Engineer: What is the target?

Analyst: A putative Pseudomonas hydrolase or acyltransferase of the alpha/beta superfamily, possibly just one domain. The site spans its N-terminal strands and a helix. All structures and outcomes here are computed, not measured.

Engineer: The target sequence is MTTLKLAIKDFELNVSIRGQGSPLLLINGLGGLIRTFDPLREELADYRTTTLDVLGVGKSQMPRWPMRLPGHANLIAEMLKQLGINQVDVFGVSWGGALAQEFALRYPRMVRRLILAATSSGPAMLVKPADILDFCQKQQRKTAQA

The starting antibody Fv, with heavy (HC) and light (LC) chains each numbered sequentially, is VH: EVQLQESGPSLVKPSQTLSLTCSVTGDSISSQHWSWIRKFPGNKLEYMGYILSEEVTIYHPSLKSRISITRDTSKNQHYLQLSSVTTEDTATYYCANNNGYYWGEGTLVTVSA VL: DIVLTQSPATLSVTPGDSVSLSCRASQSIIDNLHWYQQKSHESPRLLIKYASTLFSGIPSRFSGSGSGTDFTLSINSVETEDFGMYFCQQTDQAVRTFGGGTKLEIK

The two are predicted to dock like this:
């Protein structure tokens, strides 16, 4: 597992990379930290997972002005480019799902597949690690057959 | 004051491995990210690659089979290795941080039989 | 790879002239374009970051403009210390590239 600080223009982001294999971006809901994904990442060891503390969260820089979803999406794109990741599967939870959608809209060529988890009904909508792994494996088989 | 200095041989024979060291003073190498750049005769610059961590290195595609960039945080140094050199690898080699704020003085390496 | 094409290859001027140097990218790089100066026997020196932001300690006669694919470095009233090579560099992709350079020389 590698954690590093990336300088992107005027901002500094705390970023984590873990595992080997197909690239997968994990985007937290509001207030989520890198470590929030630790249980999920343990079940995704066959994937190279990337996650971050978004601006204003955790060990990432606090911005002078509120940043909207398009701004966050642009920083994610720059982060992935610096990491040498040209295309990635994206998983987003709650607010992170909204950011994942904004990112996919703005950078469609960087997004291979989009996985969204909602918290609309509380704990009953929790996403289990096995469900994400199964989704990623099914998508990889579909891509290989095409 | 952050300072960078390249060191290594000035002459390397074809087919050998070119090995260079960048020594950093005035800051820890773990606080920044590090690059190697070379300038060919005729003033052409090539960005060879950079290291973000031991697990994340980025290399120019034309060099990817022959290049290695590594670091040693205990010595505050980072390194370039370029294998199977030819006379076309004759250049001045620079180390720098990734945003280009700090550069070494550069070291000329000649590849000749 | 993103190709950066600089023009002209050589620009001959008299001190006091104002000049513009061009850098064109083979695809949009937004504003991820940086300008460097390199004089004989010196290391490259960053002048402009992100197309238009003047780097700390660089004289205000230097300025940058452009976005997307077309970028310009301008020098207002060239001084004798400004002669040398000028390179653009992109950081829009992990594989970073330089332009071929423009030589600014005395007429």
């Amino acid at each position: 597992m590698t954690t590093l600080k990336l300088a992107i223009k005027d901002f500094e982001l705390n970023v984590s990379i873990r595992g080997q294999g197909s690239p997968l971006l994990l985007i937290n809901g509001l207030g989520g930290l890198i470590r929030t994904f630790d249980p999920l990442r343990e079940e995704l060891a066959d994937y190279r997972t990337t996650t971050l503390d978004v601006l204003g969260v955790g060990k990432s820089q606090m911005p002078r002005w509120p940043m909207r979803l398009p701004g966050h999406a642009n920083l994610i794109a720059e982060m992935l480019k610096q990491l040498g990741i040209n295309q990635v599967d994206v998983f987003g939870v709650s607010w992170g799902g909204a950011l994942a959608q904004e990112f996919a809209l703005r950078y469609p060529r960087m997004v291979r597949r989009l996985i969204l988890a909602a918290t609309s009904s509380g704990p009953a909508m929790l996403v289990k690690p096995a469900d994400i792994l199964d989704f990623c494996q099914k998508q990889q088989r579909k891509t290989a057959q095409a | 004051e952050v300072q960078l200095q390249e060191s290594g041989p000035s002459l390397v024979k074809p087919s050998q491995t070119l090995s260079l060291t960048c020594s950093v003073t005035g800051d820890s190498i773990s606080s920044q990210h590090w690059s190697w750049i070379r300038k060919f005769p005729g003033n052409k610059l090539e960005y060879m690659g950079y290291i973000l961590s031991e697990e994340v290195t980025i290399y120019h595609p034309s060099l990817k089979s022959r290049i290695s960039i590594t670091r040693d945080t205990s010595k505050n140094q980072h390194y370039l290795q370029l294998s199977s050199v030819t006379t076309e690898d004759t250049a001045t080699y620079y180390c720098a941080n990734n945003n280009g704020y700090y550069w070494g003085e550069g070291t000329l390496v000649t590849v000749s039989a | 790879d993103i190709v950066l094409t600089q023009s002209p290859a050589t620009l001959s001027v008299t001190p006091g002239d104002s000049v513009s140097l061009s850098c064109r990218a083979s695809q949009s790089i937004i504003d991820n374009l940086h300008w460097y100066q390199q004089k004989s026997h010196e290391s490259p020196r960053l002048l402009i970051k992100y197309a238009s932001t003047l780097f700390s300690g660089i004289p205000s006669r230097f300025s940058g403009s452009g976005s997307g694919t077309d970028f310009t470095l301008s020098i207002n009233s060239v001084e004798t210390e400004d002669f040398g090579m000028y390179f653009c560099q992109q950081t829009d992709q992990a594989v970073r590239t330089f332009g071929g350079g423009t030589k600014l020389e005395i007429k």

Does HC p.Ile58Phe/LC p.Tyr50Ile impair binding?

Analyst: Yes, predicted binding is severely impaired. HC Ile58 only grazes the target, whereas LC Tyr50 packs against target Lys9 and hydrogen-bonds to its backbone. Isoleucine cannot make that bond, but the variant has no reliable pose to confirm the cause.

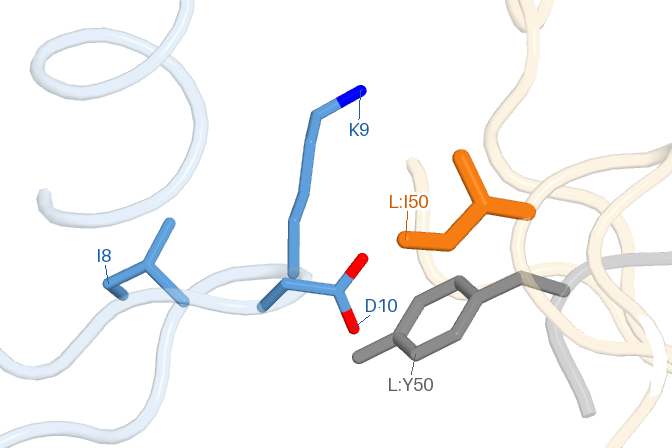
LC p.Tyr50Ile near target Ile8, Lys9 and Asp10, with old side chains gray, new orange and target residues blue. The close-ups each come from a single predicted structure, whose polar contacts are dashed; the text goes by what most predictions agree on, which may be fewer bonds.

Engineer: Does HC p.Asn99Arg/LC p.Ile30Met make the association less stable?

Analyst: No, it is predicted to become more stable, making this the reference. Neither original residue holds a steady contact. HC Arg99, in CDR-H3, packs against target Ala7, and LC Met30 brushes target Glu78 and Lys81. Longer reach may help at either position.

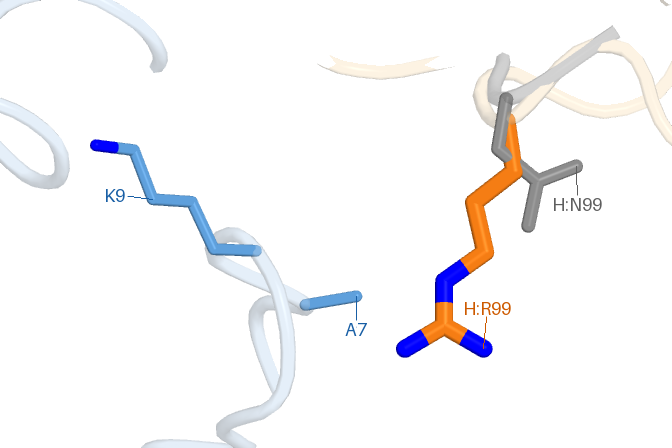
HC p.Asn99Arg near target Ala7 and Lys9.

Engineer: Does HC p.Tyr50Phe/LC p.Tyr50Arg make the binder stick better?

Analyst: No, predicted binding is far worse, with no dependable pose. Both tyrosines hydrogen-bond to target backbone, HC at Gln82 and LC at Lys9. Phenylalanine lacks the hydroxyl, and arginine may repel the lysine.

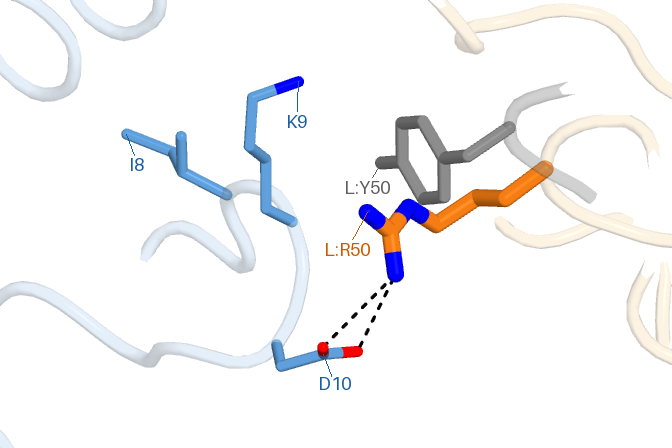
LC p.Tyr50Arg near target Ile8, Lys9 and Asp10.

Engineer: My colleague thinks HC p.His33Tyr/LC p.Asp31Tyr binds more poorly. True?

Analyst: Yes, far more poorly in the predictions, which settle on no pose. HC His33 packs against target Leu4 and bonds to the Lys5 backbone, where tyrosine may be too bulky. LC Tyr31 also forfeits a salt bridge to target Lys9.

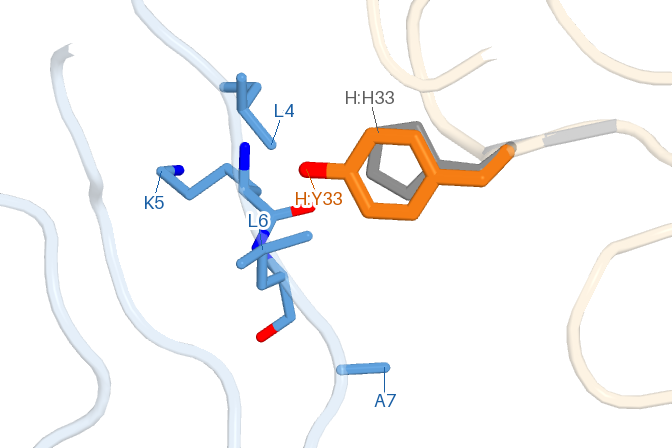
HC p.His33Tyr, laid onto the earlier pose, near target Leu4, Lys5, Leu6 and Ala7.

Engineer: How would HC p.His33Ser/p.Val56Ile fare?

Analyst: Likely on par with the reference, which stays. HC Ser33 loses histidine's contacts and just skims target Leu6, while HC Ile56 packs against target Thr2 and Ile17, where valine makes little contact. Gain and loss may cancel.

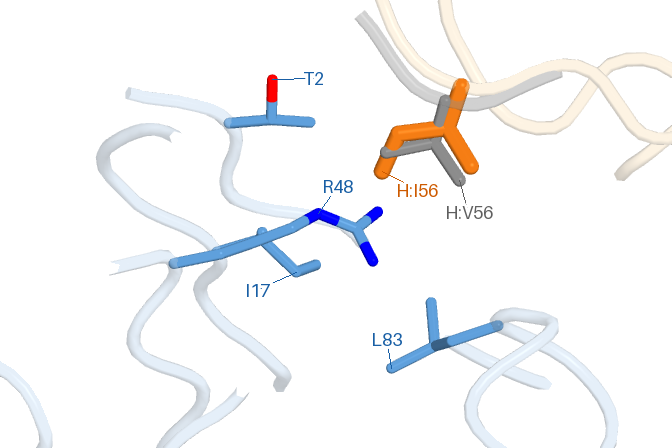
HC p.Val56Ile near target Thr2, Ile17, Arg48 and Leu83.

Engineer: Would dropping LC p.Asn32Asp/p.Asp92Asn mean missing a better binder?

Analyst: No, predicted binding declines. LC Asp32 replaces a hydrogen bond to target Glu78 with a like-charge encounter. LC Asn92 removes another such encounter, but sacrifices the salt bridge to target Lys81.

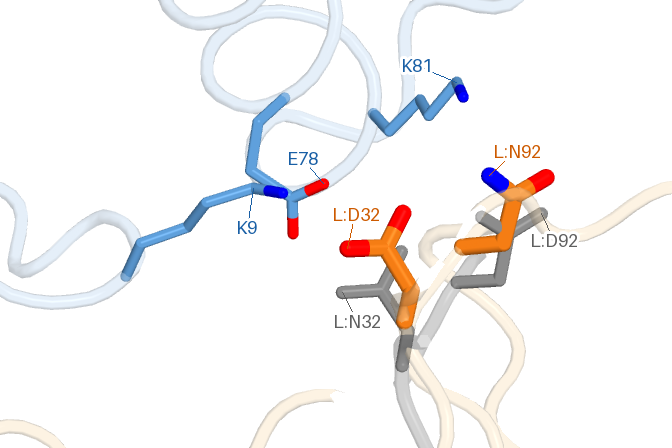
LC p.Asn32Asp/p.Asp92Asn near target Lys9, Glu78 and Lys81.

Engineer: Does HC p.Val56Ile/LC p.Gln93Gly impair binding?

Analyst: No, predicted binding is about unchanged, and the reference stays. HC Ile56 again packs against target Thr2 and Ile17, but HC His33 loses target Leu4. LC position 93 only grazes target Lys81 either way.

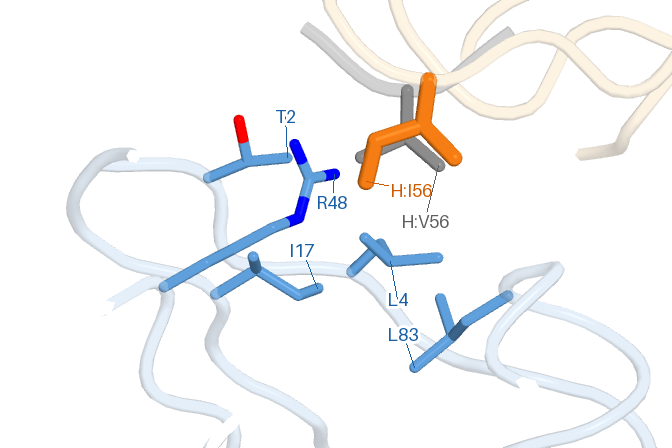
HC p.Val56Ile near target Thr2, Leu4, Ile17, Arg48 and Leu83.

Engineer: Does HC p.Val56Ile/p.Asn98Ile destabilize the association?

Analyst: No, it is modelled as more stable and becomes the reference. HC Ile56 packs against target Ile17 and Leu83. HC Ile98, replacing an asparagine without steady contacts, packs against target Gln82, as HC Tyr50 and Leu52 now do. The earlier Ile56 variants bring no gain, suggesting that Ile98 or the pairing matters.

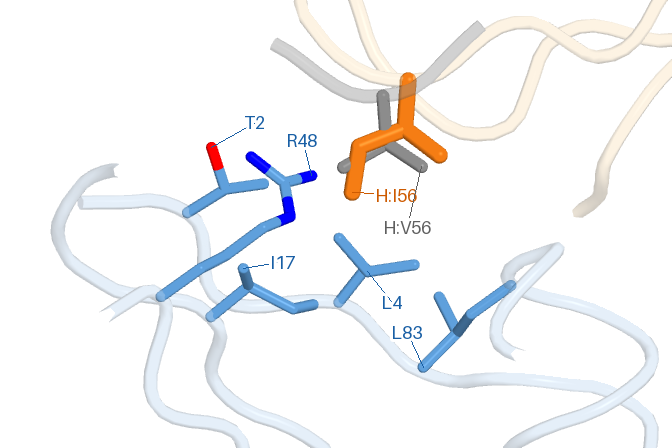
HC p.Val56Ile near target Thr2, Leu4, Ile17, Arg48 and Leu83.

Engineer: Does HC p.Ser31Asn/p.His33Gln make it stick better?

Analyst: Yes, predicted binding improves, giving a new reference. HC Gln33 keeps histidine's contacts with target Lys5 and Leu6 and adds a hydrogen bond to the Ala7 backbone. An amide, both donor and acceptor, plausibly suits this strand, though the swap is not isolated. HC position 31 skims target Glu12 before and after.

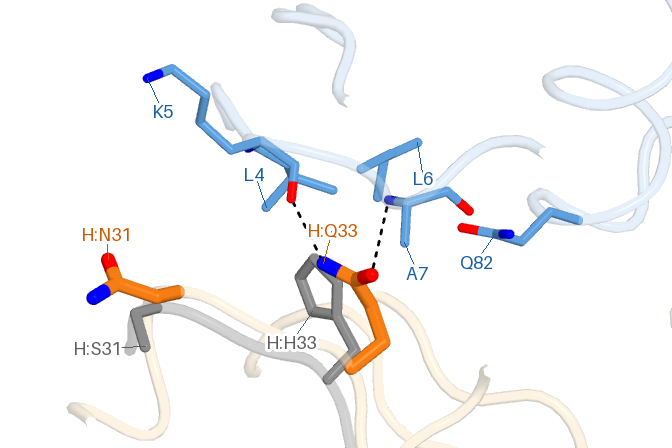
HC p.His33Gln/p.Ser31Asn near target Leu4, Lys5, Leu6, Ala7 and Gln82.

Engineer: Is my colleague right that HC p.Tyr50Asn/p.Ile56Met binds more poorly?

Analyst: Yes, according to the predictions. HC Asn50, probably too short, loses tyrosine's hydrogen bond and packing at target Gln82. HC Met56 keeps target Ile17 but loses Leu83, and HC Leu52 and Ile98 also leave Gln82.

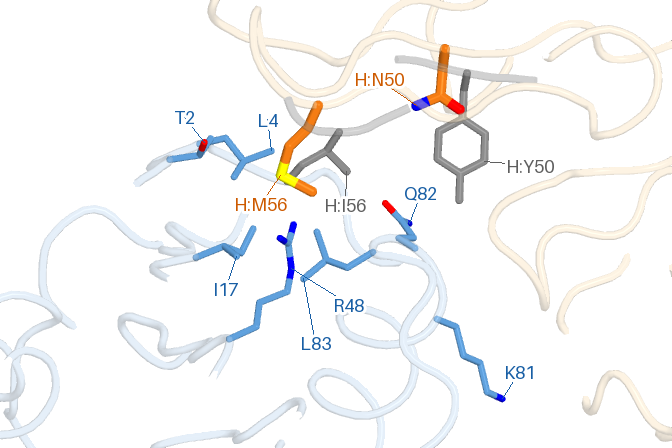
HC p.Ile56Met/p.Tyr50Asn near target Thr2, Leu4, Ile17, Arg48, Lys81, Gln82 and Leu83.

Engineer: How would LC p.Asn32Pro/p.Arg96Glu fare?

Analyst: Likely far worse than the reference. LC Pro32 loses the hydrogen bond to target Glu78, and LC Glu96 loses arginine's faint touch on target Gln82. These small losses hardly explain so large a fall.

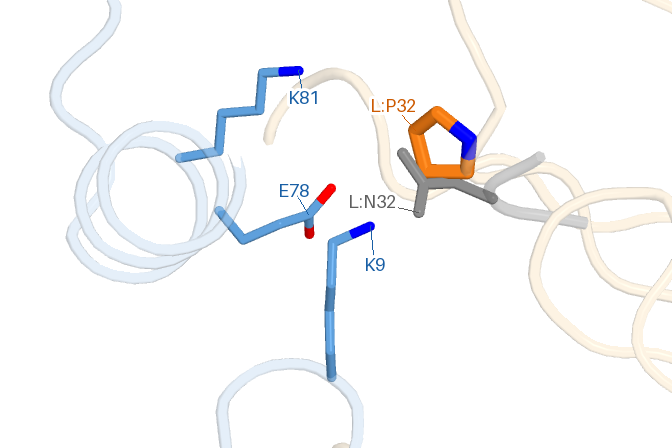
LC p.Asn32Pro near target Lys9, Glu78 and Lys81.

Engineer: If I drop LC p.Asp31Asn/p.Lys49Arg, do I miss a better binder?

Analyst: No, binding is expected to decline. LC Arg49, in the framework, preserves the salt bridge to target Asp10. Neutral LC Asn31 loses the one to target Lys9, the likelier cause, and LC Asn32 loses its bond to target Glu78.

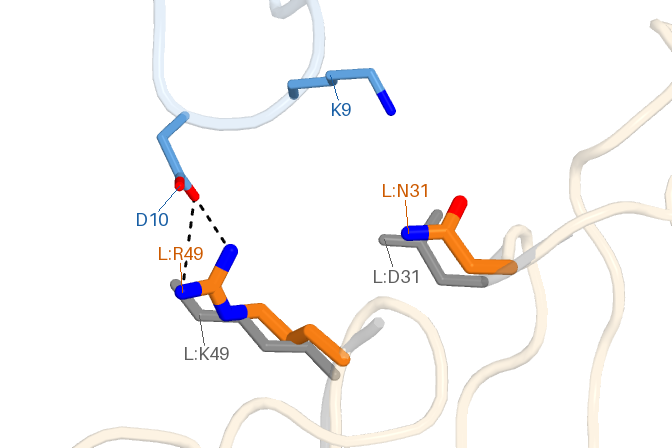
LC p.Lys49Arg/p.Asp31Asn near target Lys9 and Asp10.

Engineer: Does HC p.Leu52Trp/p.Arg99Met impair binding?

Analyst: Yes, severely in the predictions, leaving no credible pose. HC Leu52 nestles among target Leu6, Gln82 and Leu83, where tryptophan may not fit. HC Arg99 by now packs against target Ala7 and Asp10 and bonds to the Lys9 and Phe11 backbone, bonds methionine's side chain cannot donate.

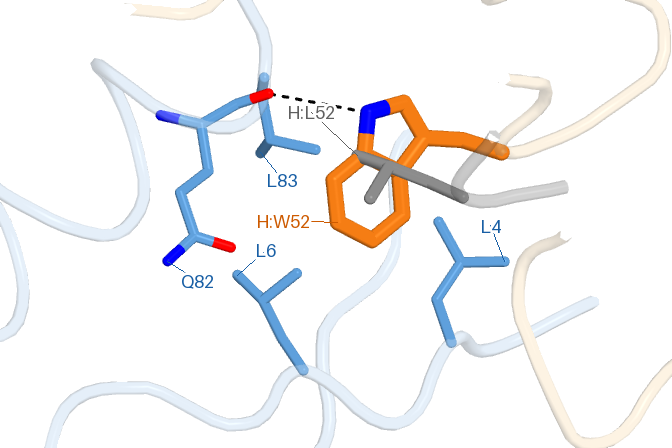
HC p.Leu52Trp near target Leu4, Leu6, Gln82 and Leu83.

Engineer: Does HC p.Arg99Ile/LC p.Ala94Val make the association less stable?

Analyst: Yes, modelled stability falls sharply. HC Ile99 loses arginine's hydrogen bonds, and HC Gln33 loses its bond to target Ala7. LC Val94 packs against target Gly84, Ile85 and Asn86, beyond alanine's light contacts, apparently without compensating.

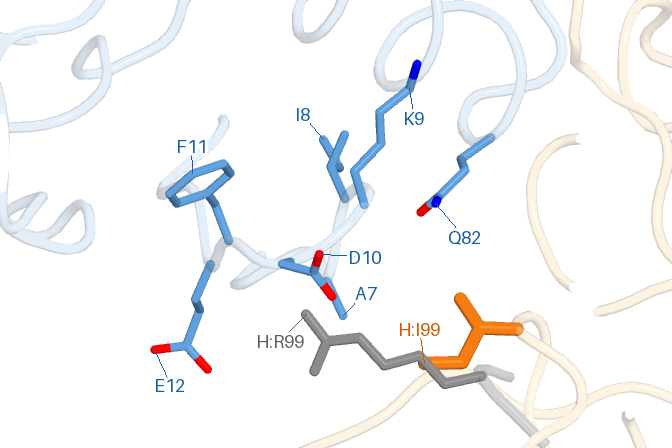
HC p.Arg99Ile near target Ala7 through Glu12 and Gln82.

Engineer: Does HC p.Gln33Met/p.Leu52Ile make it stick better?

Analyst: No, predicted binding is far worse, and the pose is unresolved. HC Met33 lacks the amide that bonds to target Lys5 and Ala7, though the serine variant manages without one. HC Ile52 branches nearer the backbone than leucine and may fit poorly against target Leu6 and Leu83.

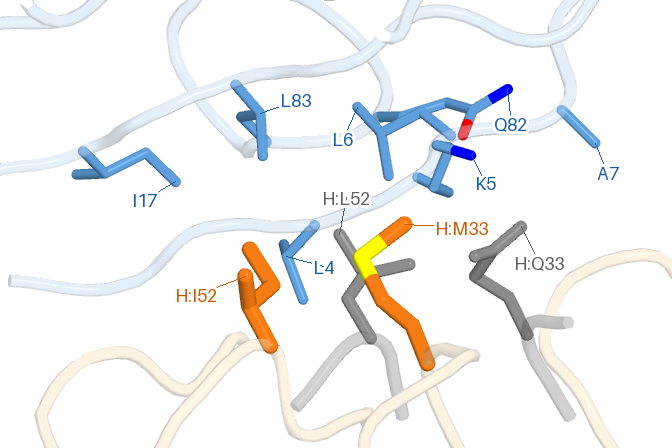
HC p.Leu52Ile/p.Gln33Met near target Leu4, Lys5, Leu6, Ala7, Ile17, Gln82 and Leu83.

Engineer: Does HC p.Leu52Trp/p.Arg99Glu bind more poorly, as my colleague suspects?

Analyst: Yes, predicted binding is much poorer, with no trustworthy pose. HC Trp52 may crowd leucine's niche, while HC Glu99 replaces arginine's hydrogen-bond donors with a negative charge near target Asp10.

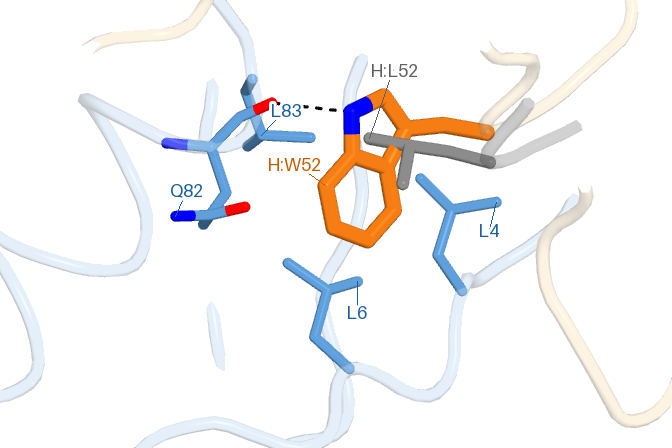
HC p.Leu52Trp near target Leu4, Leu6, Gln82 and Leu83.

Engineer: Which design is best overall?

Analyst: The one carrying HC p.Ser31Asn/p.His33Gln/p.Val56Ile/p.Asn98Ile/p.Asn99Arg and LC p.Ile30Met. It is predicted to bind far better than the start, with a confidently modelled interface.

Its sequence is VH: EVQLQESGPSLVKPSQTLSLTCSVTGDSISNQQWSWIRKFPGNKLEYMGYILSEEITIYHPSLKSRISITRDTSKNQHYLQLSSVTTEDTATYYCANIRGYYWGEGTLVTVSA VL: DIVLTQSPATLSVTPGDSVSLSCRASQSIMDNLHWYQQKSHESPRLLIKYASTLFSGIPSRFSGSGSGTDFTLSINSVETEDFGMYFCQQTDQAVRTFGGGTKLEIK

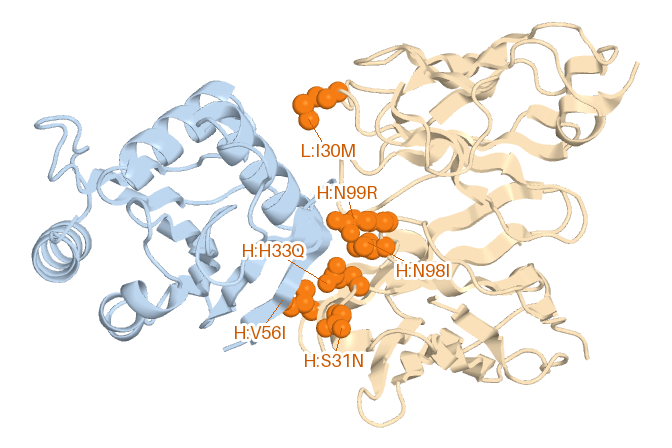
The final complex, target pale blue and binder pale orange, with side chains that differ from the start as orange spheres.

Engineer: What does this target want from a binder?

Analyst: The predictions favor hydrogen bonds to its backbone: HC Gln33 to Lys5 and Ala7, HC Arg99 to Lys9 and Phe11, and HC Tyr50 to Gln82. They favor aliphatic packing from HC Leu52, Ile56 and Ile98 around target Leu6, Ile17, Gln82 and Leu83. Target Lys9 suits LC Asp31 and Tyr50, Asp10 a positive charge at LC 49, Lys81 an acid at LC 92, and Glu78 the neutral LC Asn32.

Since the swaps come in pairs, individual roles remain inferences. Still, the predictions argue against bulky rings at HC 33 or 52, replacing HC Leu52, HC Arg99 or either Tyr50, breaking the salt bridges, and putting an acid at LC 32 beside target Glu78.